# Side-chain replacements in an antibody Fv designed against a gammaproteobacterial Trm112 family protein

Target sequence: MGLFDFLLSDDARKDAVAVEIDLEAGVLERCDVCRAVFDRGHDDRLPAADALAHELFDRNDPRVALFRGDRDELLRRLRSAREPIPYNCICEDAG

Starting Fv: VH: QVHLVQSGSELKKPGASVKVSCKASGYTPNIMFYKWVRQAPGQGLEWMGWIPIDTGEPAYAQGFTGRFVFSLDTSVDTAFLEISSLKTEDTGIYYCATVRELERDRSSGYYTVEFVWGRGTLVTVSS VL: QSVLTQPPSASGTPGQSVNISCSGSSSNIGGNYMYWYQQLPGTAPKLLIYRDNIRQSGVPDRFSGSKSDTSASLAISGLRSEDEADYYCATFDRSLKLGLFGGGTKLTVL

A model of the two together, with the target as the first chain:
């Protein structure tokens, strides 16, 4: 564990978990060129993200250990962690 | 209302260096990147490369990977282009440009955006 | 060396229409948004069209953009003398991971 891991807040680590779940469920996308995460408004995929979050808790997956069993907090972050994420990859506005 | 204010014209000799500044002024939140565009006398526009704000890691088009350096000073909302070992072929107008995210429409997935260009900085390299 | 190809010049008379073409490949026009810029002499480029066919604020509706496969077109109807300028297409190229400009088209209004 590096020196900079001590400087990351719990909020930042929890949001990173939420973004990872949203990417896996298809709520968020990652550009294969610039690697930026972006949000195309796939709200129809939120039930799949919620289901994946519940599954991770049910099997005690290490990715959700930071939440200490608080499922509602993770479900809230699946929505709120999207707020600073742009709607497009930055490549689309570079032309 | 964002404006890009570029530094003034430069007259240089071959072998010298120049540093062009591009200061974002006005309402600057949500700037995503700066791009640099060169226009040699009587020629078209060349996309030189860009520097995303979030990473600070520049990328350069072919032909601009050696003597050209993009950098940021986010404390003063300024992007820089530095050209070392200047050649007469470097003569031209250098534009900075950016895009700023304004308003998100989640039902469509599109932002409204503000595209902003600087007025250009003339760099003249002659012996 | 993937280059967006534009005709070097175009012309028309006031009131007529003109199309300016831009040809590329699947790695650029075929998969990415098109942009069109107008450059009046001695000035910075001005964005006309972004994201293929959306007019920038303040751009008259006589300017329109279209795209099909690996080609794009800027249409200018009702030509006016103030439309005399250089016009550039631009896009991102996902193979090169960089932006591109076309070579430019000088429009003359006779």
């Amino acid at each position: 564990m590096g020196l900079f891991d001590f400087l990351l807040s719990d909020d930042a680590r929890k949001d990173a978990v939420a973004v990872e779940i949203d990417l896996e469920a298809g709520v968020l996308e990652r550009c294969d060129v610039c690697r930026a995460v972006f949000d195309r408004g796939h709200d129809d995929r939120l039930p799949a993200a919620d289901a994946l979050a519940h599954e991770l808790f049910d099997r005690n997956d290490p990715r959700v250990a930071l939440f200490r069993g608080d499922r509602d907090e993770l479900l809230r972050r699946l929505r709120s962690a999207r707020e600073p994420i742009p709607y497009n990859c930055i490549c689309e506005d570079a032309g | 209302q964002v404006h890009l204010v570029q530094s003034g014209s430069e007259l240089k000799k071959p072998g010298a260096s120049v540093k062009v500044s591009c200061k974002a002024s006005g309402y600057t939140p949500n700037i995503m990147f700066y791009k640099w565009v060169r226009q040699a006398p009587g020629q078209g526009l060349e996309w030189m490369g860009w520097i995303p704000i979030d990473t600070g890691e520049p990328a350069y088009a072919q032909g601009f990977t050696g003597r050209f350096v993009f950098s940021l000073d986010t404390s003063v909302d300024t992007a820089f282009l530095e050209i070392s070992s200047l050649k007469t072929e470097d003569t031209g107008i250098y534009y900075c440009a950016t895009v700023r995210e304004l308003e998100r429409d989640r039902s469509s997935g599109y932002y409204t955006v503000e595209f902003v260009w600087g007025r250009g900085t003339l760099v003249t390299v002659s012996s | 060396q993937s280059v967006l190809t534009q005709p070097p010049s175009a012309s028309g008379t006031p009131g007529q229409s003109v199309n300016i073409s831009c040809s590329g490949s699947s790695s650029n026009i075929g998969g990415n948004y098109m942009y069109w810029y107008q450059q009046l002499p001695g000035t910075a480029p001005k964005l006309l069209i972004y994201r293929d066919n959306i007019r920038q604020s303040g751009v008259p509706d006589r300017f329109s953009g279209s795209k099909s496969d690996t080609s794009a077109s800027l249409a200018i109807s009702g030509l006016r003398s103030e439309d005399e300028a250089d016009y550039y297409c631009a896009t991102f190229d996902r193979s090169l991971k960089l932006g591109l400009f076309g070579g430019g088209t000088k429009l003359t209004v006779l």

The site centred on the target's C-terminal stretch, Arg82 to Gly95, which offered exposed backbone, nonpolar Pro86, Ile90 and Ala94, and acidic Glu83, Glu92 and Asp93. Val33 to Arg35 and Asp39 also contributed. Binder residues are prefixed H: (heavy chain) or L: (light chain), and target residues have no prefix. Numbering is sequential along each chain and follows no antibody scheme.

All structures and outcomes were computed rather than measured, each effect coming from a comparison of predicted interfaces.

## Candidate 1

The H:R106G + L:Y33F variant was predicted to bind about as well as the starting Fv, which remained the running best. Glycine gave up H:Arg106's salt bridge with Asp39 but also removed a positive charge near Arg82, changes that may have cancelled. L:Phe33 kept the tyrosine's contact with Glu92 and added Tyr87 and Asn88.

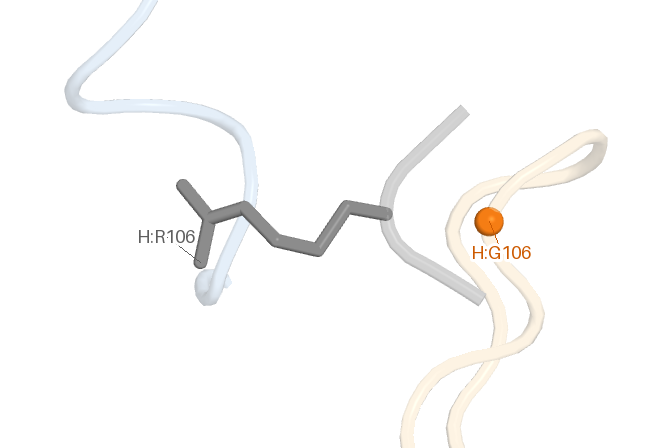
H:R106G, with the old binder laid onto the new pose (old side chain gray, new orange; target residues, blue in other close-ups, are too distant to appear). Throughout, dashed lines are the polar contacts of just the one model drawn; a bond that most other predictions lack is treated as absent in the text.

## Candidate 2

Placed in the running best, H:R106F + H:Y111T + H:F115D + L:R51K seemed unfavorable to predicted binding. The original residues had engaged Asp39 and Arg82 (H:Arg106), Pro86 to Asn88 (H:Tyr111) and Asp93 (L:Arg51 and, marginally, H:Phe115). The variant could not be placed reliably on the target, so the loss could not be traced to one replacement.

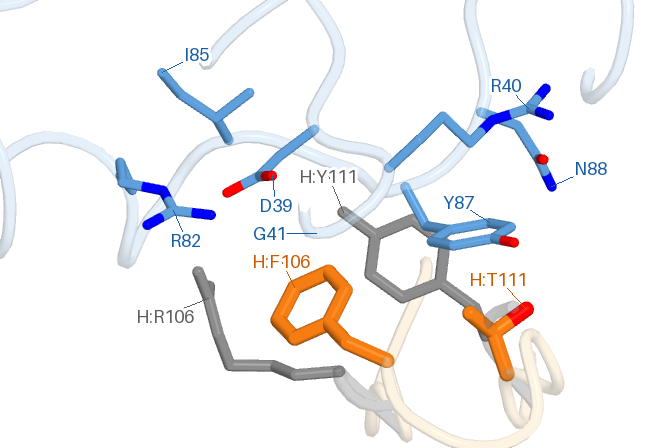
H:R106F and H:Y111T, shown with target residues including Asp39, Arg82, Tyr87 and Asn88.

## Candidate 3

Per the model, H:E101L + H:Y111S + L:Y35N probably boosted affinity, and all three were carried forward. H:Leu101 rested against Pro86, a nonpolar ring that glutamate had only grazed. H:Ser111 lost the tyrosine's packing but kept its hydrogen bond to the Tyr87 backbone. L:Asn35 hydrogen-bonded to the backbone of Gly95, whereas tyrosine had bonded to that of Glu92. Smaller polar side chains may have suited this exposed backbone, although no replacement was tested alone.

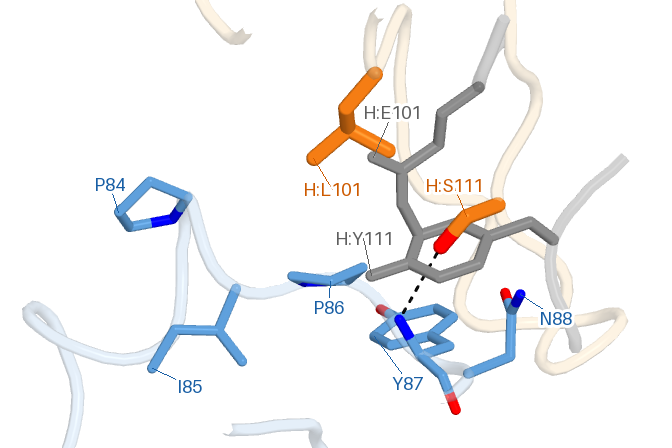
H:Y111S and H:E101L beside target residues Pro84 to Asn88.

## Candidate 4

The modelled affinity of H:M32V + H:T112V + L:Q56P stayed about level with the running best, and the set was not kept. H:Met32 had touched Pro86 and Ile90, while the shorter valine reached only Ile90, suggesting that the extra reach was dispensable. The other two positions made no lasting target contact.

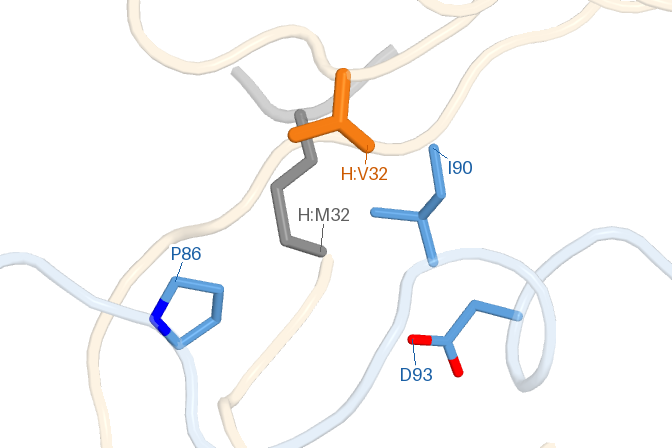
H:M32V with target Pro86, Ile90 and Asp93.

## Candidate 5

In this binder, H:M32V + L:R51K + L:Q56P + L:L96Q raised predicted affinity and gave a new running best. L:Lys51 preserved the arginine's salt bridge with Asp93 and added a hydrogen bond to Asn88. H:Val32 again held Ile90 alone, and L:Pro56 and L:Gln96 stayed off the target. Elsewhere, H:Arg106 gained a salt bridge with Glu83. Since H:M32V and L:Q56P had belonged to the preceding neutral set, the lysine was a plausible contributor, though it was not isolated.

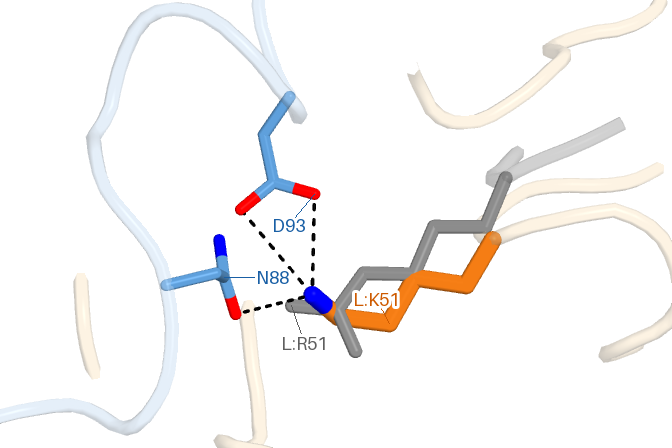
L:R51K with target Asn88 and Asp93.

## Candidate 6

According to the model, H:W50F + H:R106E + H:F115I + L:Y33D likely diminished binding greatly, and the set was discarded. The three aromatic residues had covered Ile90, Cys91 and Ala94 (H:Trp50), Asp93 (H:Phe115), and Asn88 and Glu92 (L:Tyr33), while H:Arg106 had paired with Glu83. No dependable complex emerged, so lost packing and repulsion between acidic groups remained conjectures.

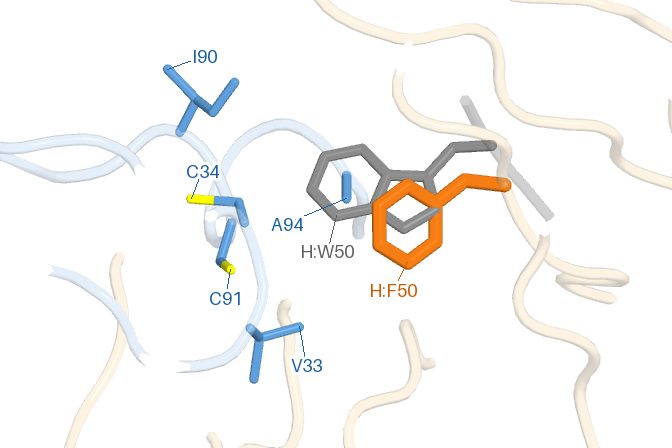
H:W50F with target Val33, Cys34, Ile90, Cys91 and Ala94.

## Candidate 7

The H:V113T + L:T91S variant was predicted to bind more weakly than the running best and was set aside. Before and after, these positions only brushed Asp93 and Gly95, respectively, which explained little. The cost may have been indirect: L:Lys51 lost its salt bridge with Asp93, although H:Arg104 and L:Asn32 gained packing.

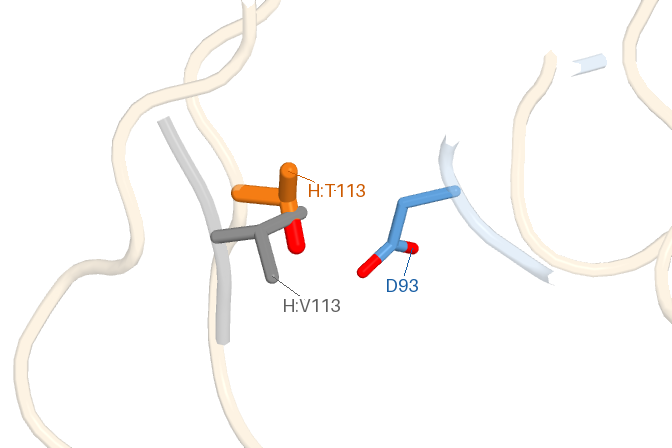
H:V113T near target Asp93.

## Candidate 8

In the running best, H:R106I + L:R94Q appeared strongly unfavorable to computed binding and was not adopted. H:Arg106 had formed a salt bridge with Glu83, and L:Arg94 another with Glu92. The variant's binding mode was unresolved, but losing both charges plausibly weakened attraction to this acidic surface. Removal of H:Arg106 had been tolerated in candidate 1, before its pairing with Glu83 arose.

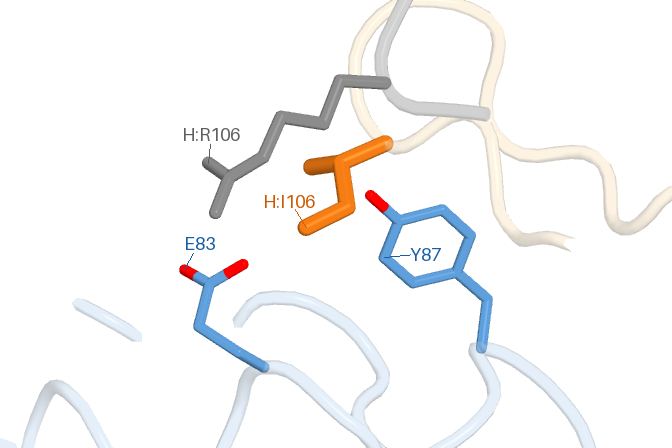
H:R106I with target Glu83 and Tyr87, the variant laid onto the earlier design's pose.

## Candidate 9

The model indicated that H:E103G + H:S107D + H:T112V probably boosted affinity, and this became the running best. None of the original residues had contacted the target consistently, and of the new ones only H:Gly103 came close, skimming Pro84 and Pro86. H:Leu101 regained Pro86, H:Ser111 hydrogen-bonded to Asn88 and L:Asn32 met Glu92, while H:Trp50 and L:Phe92 lost some packing. The third heavy-chain loop, CDR-H3, may have settled differently.

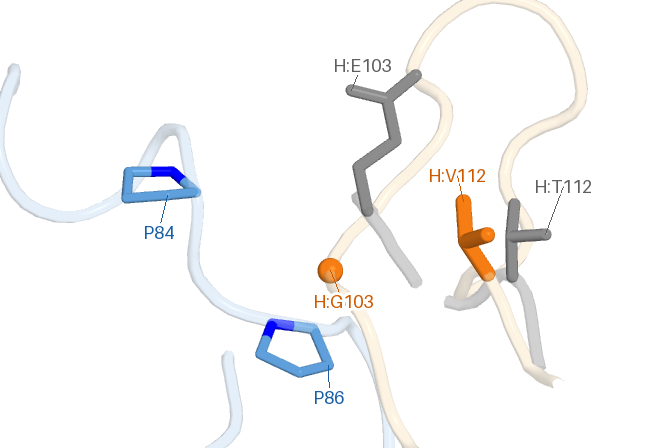
H:E103G and H:T112V with target Pro84 and Pro86, the old binder laid onto the new pose.

## Candidate 10

The expected affinity of H:G103D + H:S111G sank far below the running best, which was retained. H:Gly103 had lain near Pro84 and Pro86, and H:Ser111 had hydrogen-bonded to Tyr87 and Asn88. Aspartate may have suited the prolines poorly, and glycine may have loosened the loop, but no trustworthy structure was available to check either idea.

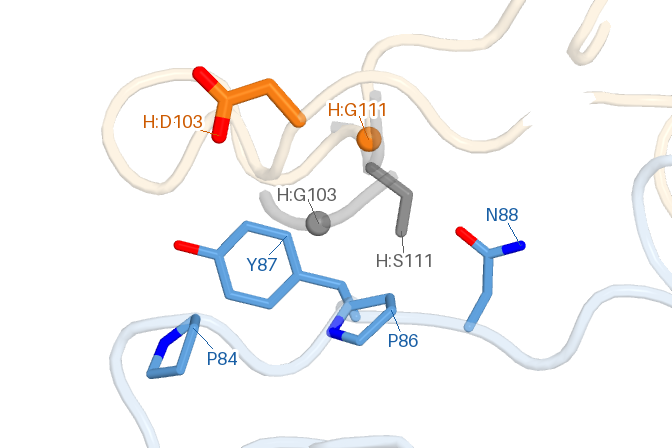
H:S111G and H:G103D with target Pro84, Pro86, Tyr87 and Asn88, the variant laid onto the earlier design's pose.

## Candidate 11

The pair L:M34V + L:L98V raised this binder's modelled affinity and was carried forward. Neither position steadily touched the target before or after. Packing appeared between H:Trp47 and Ala94, H:Trp50 and Ile90, and L:Asn35 and Gly95, while H:Leu101 loosened from Pro86 and H:Ser111 lost its bond to Asn88. The smaller valines may have acted by repositioning their neighbors.

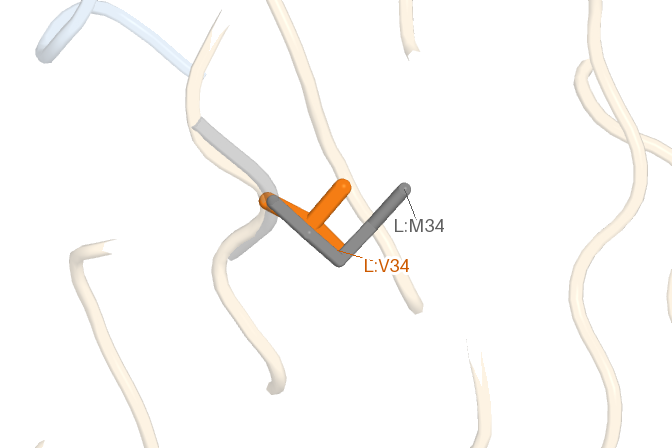
L:M34V, with no target residue near enough to be drawn.

## Candidate 12

From the prediction, H:F33W + H:S111K + L:N35S + L:T91V likely diminished binding sharply, and the set was dropped. H:Phe33 had lain against Ile90 and Ala94, H:Ser111 had bonded to the Tyr87 backbone, and L:Asn35 and, faintly, L:Thr91 had touched Gly95. The larger tryptophan and lysine could have crowded the interface, but the variant's placement was too uncertain to tell.

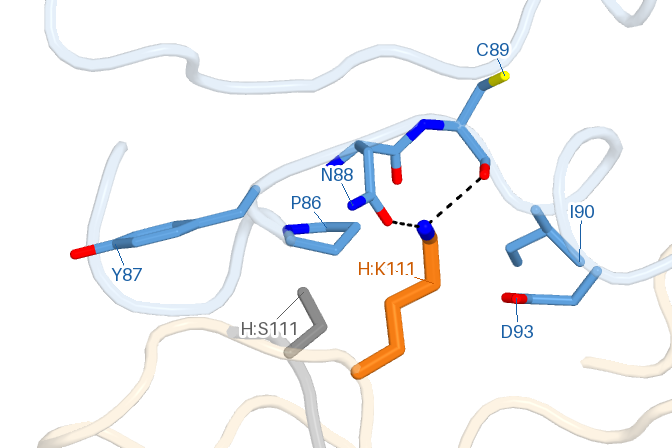
H:S111K with target residues Pro86 to Ile90 and Asp93.

## Candidate 13

Against the running best, H:T55I + H:L101Y + L:Y33R was predicted to bind more weakly and was not kept. H:Ile55 retained contact with Arg35, and H:Tyr101 met Pro86 more fully than leucine had. L:Arg33 gained a salt bridge with Glu92, but the tyrosine's packing against Asn88 and its main-chain hydrogen bond with Glu92 disappeared. H:Phe115 and L:Asn32 also lost contacts, and the new charge pair apparently did not compensate.

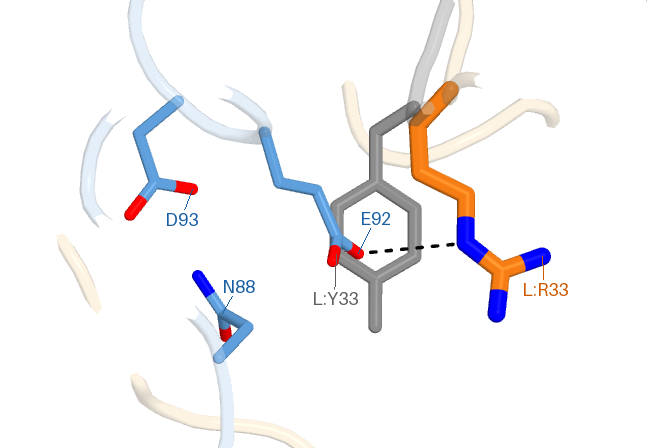
L:Y33R with target Asn88, Glu92 and Asp93.

## Candidate 14

Introducing H:F33L + L:Y33F + L:T91V seemed unfavorable to modelled binding, leaving the running best unchanged. H:Leu33 still covered Ile90 and Ala94, and L:Val91 remained at the edge of Gly95. L:Phe33 lost the Asn88 contact and the main-chain bond with Glu92, while the salt bridges from H:Arg104 to Asp39 and H:Arg106 to Glu83 vanished. Because L:Y33F had been tolerated in candidate 1, any cost from it probably depended on context.

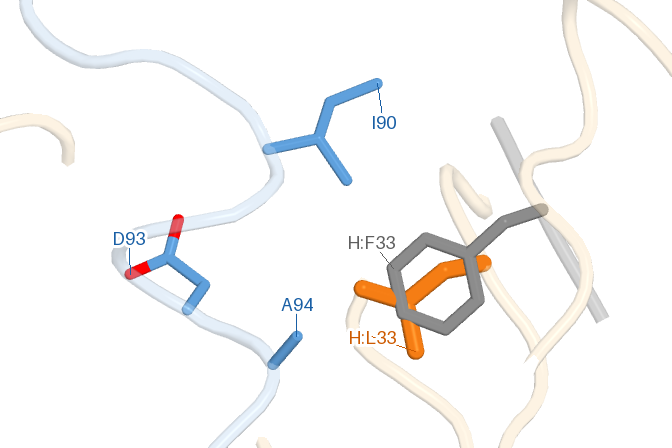
H:F33L with target Ile90, Asp93 and Ala94.

## Candidate 15

Per the model, H:V32P + L:N35Y probably lowered affinity by a wide margin, and the pair was rejected. H:Pro32 kept the Ile90 contact. The restored L:Tyr35 reached beyond Gly95 to Asp93 and hydrogen-bonded to the Glu92 backbone, but L:Tyr33 lost its own bond there, and L:Asn32 and H:Phe115 lost packing. Tyrosine may have displaced its neighbors, or proline may have strained its loop.

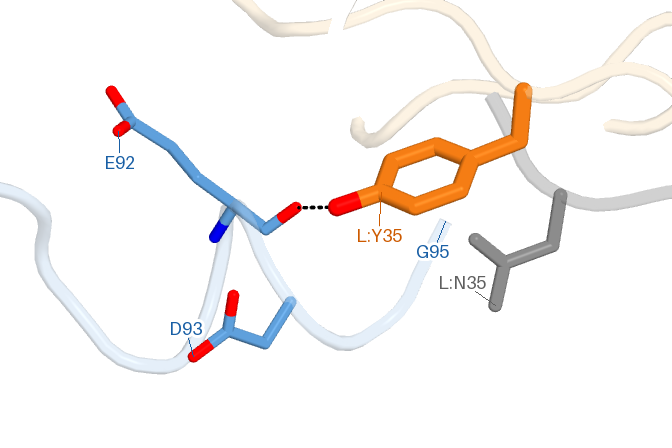
L:N35Y with target Glu92, Asp93 and Gly95.

## Overall best design

Candidate 11, which also carried the replacements of candidates 3, 5 and 9, was the overall best. Its predicted binding was far better than that of the starting Fv, and its interface was modelled with moderate confidence.

Final Fv: VH: QVHLVQSGSELKKPGASVKVSCKASGYTPNIVFYKWVRQAPGQGLEWMGWIPIDTGEPAYAQGFTGRFVFSLDTSVDTAFLEISSLKTEDTGIYYCATVRLLGRDRDSGYSVVEFVWGRGTLVTVSS VL: QSVLTQPPSASGTPGQSVNISCSGSSSNIGGNYVNWYQQLPGTAPKLLIYKDNIRPSGVPDRFSGSKSDTSASLAISGLRSEDEADYYCATFDRSQKVGLFGGGTKLTVL

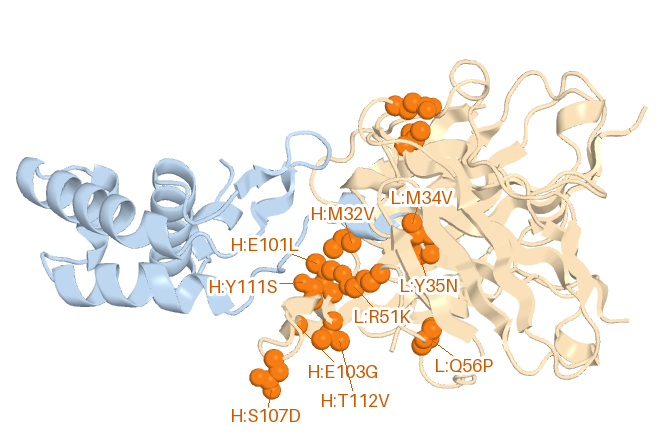
The final complex, with the target pale blue, the binder pale orange and side chains that differ from the start as orange spheres.

## What the predictions favored

The predictions favored nonpolar, largely aromatic cover for Ile90, Cys91 and Ala94, supplied by H:Val32, H:Phe33, H:Trp47, H:Trp50 and L:Phe92. Basic side chains matched the target's acids: H:Arg104 with Asp39, H:Arg106 with Glu83, L:Arg94 with Glu92 and L:Lys51 with Asp93. Exposed target backbone took hydrogen bonds from H:Lys35 and L:Tyr37 at the C-terminus, L:Tyr33 at Glu92, and H:Arg104 and H:Ser111 between Arg82 and Tyr87. Compact residues were preferred at H:Gly103, H:Ser111 and L:Asn35, and away from direct contact at L:Val34 and L:Val98.

The predictions argued against removing established salt bridges, placing acids beside the target's own, altering the aromatic cover, enlarging H:Gly103, H:Ser111 or L:Asn35, and reducing H:Ser111 to glycine. Every candidate combined replacements, so these preferences for individual positions remained inferences.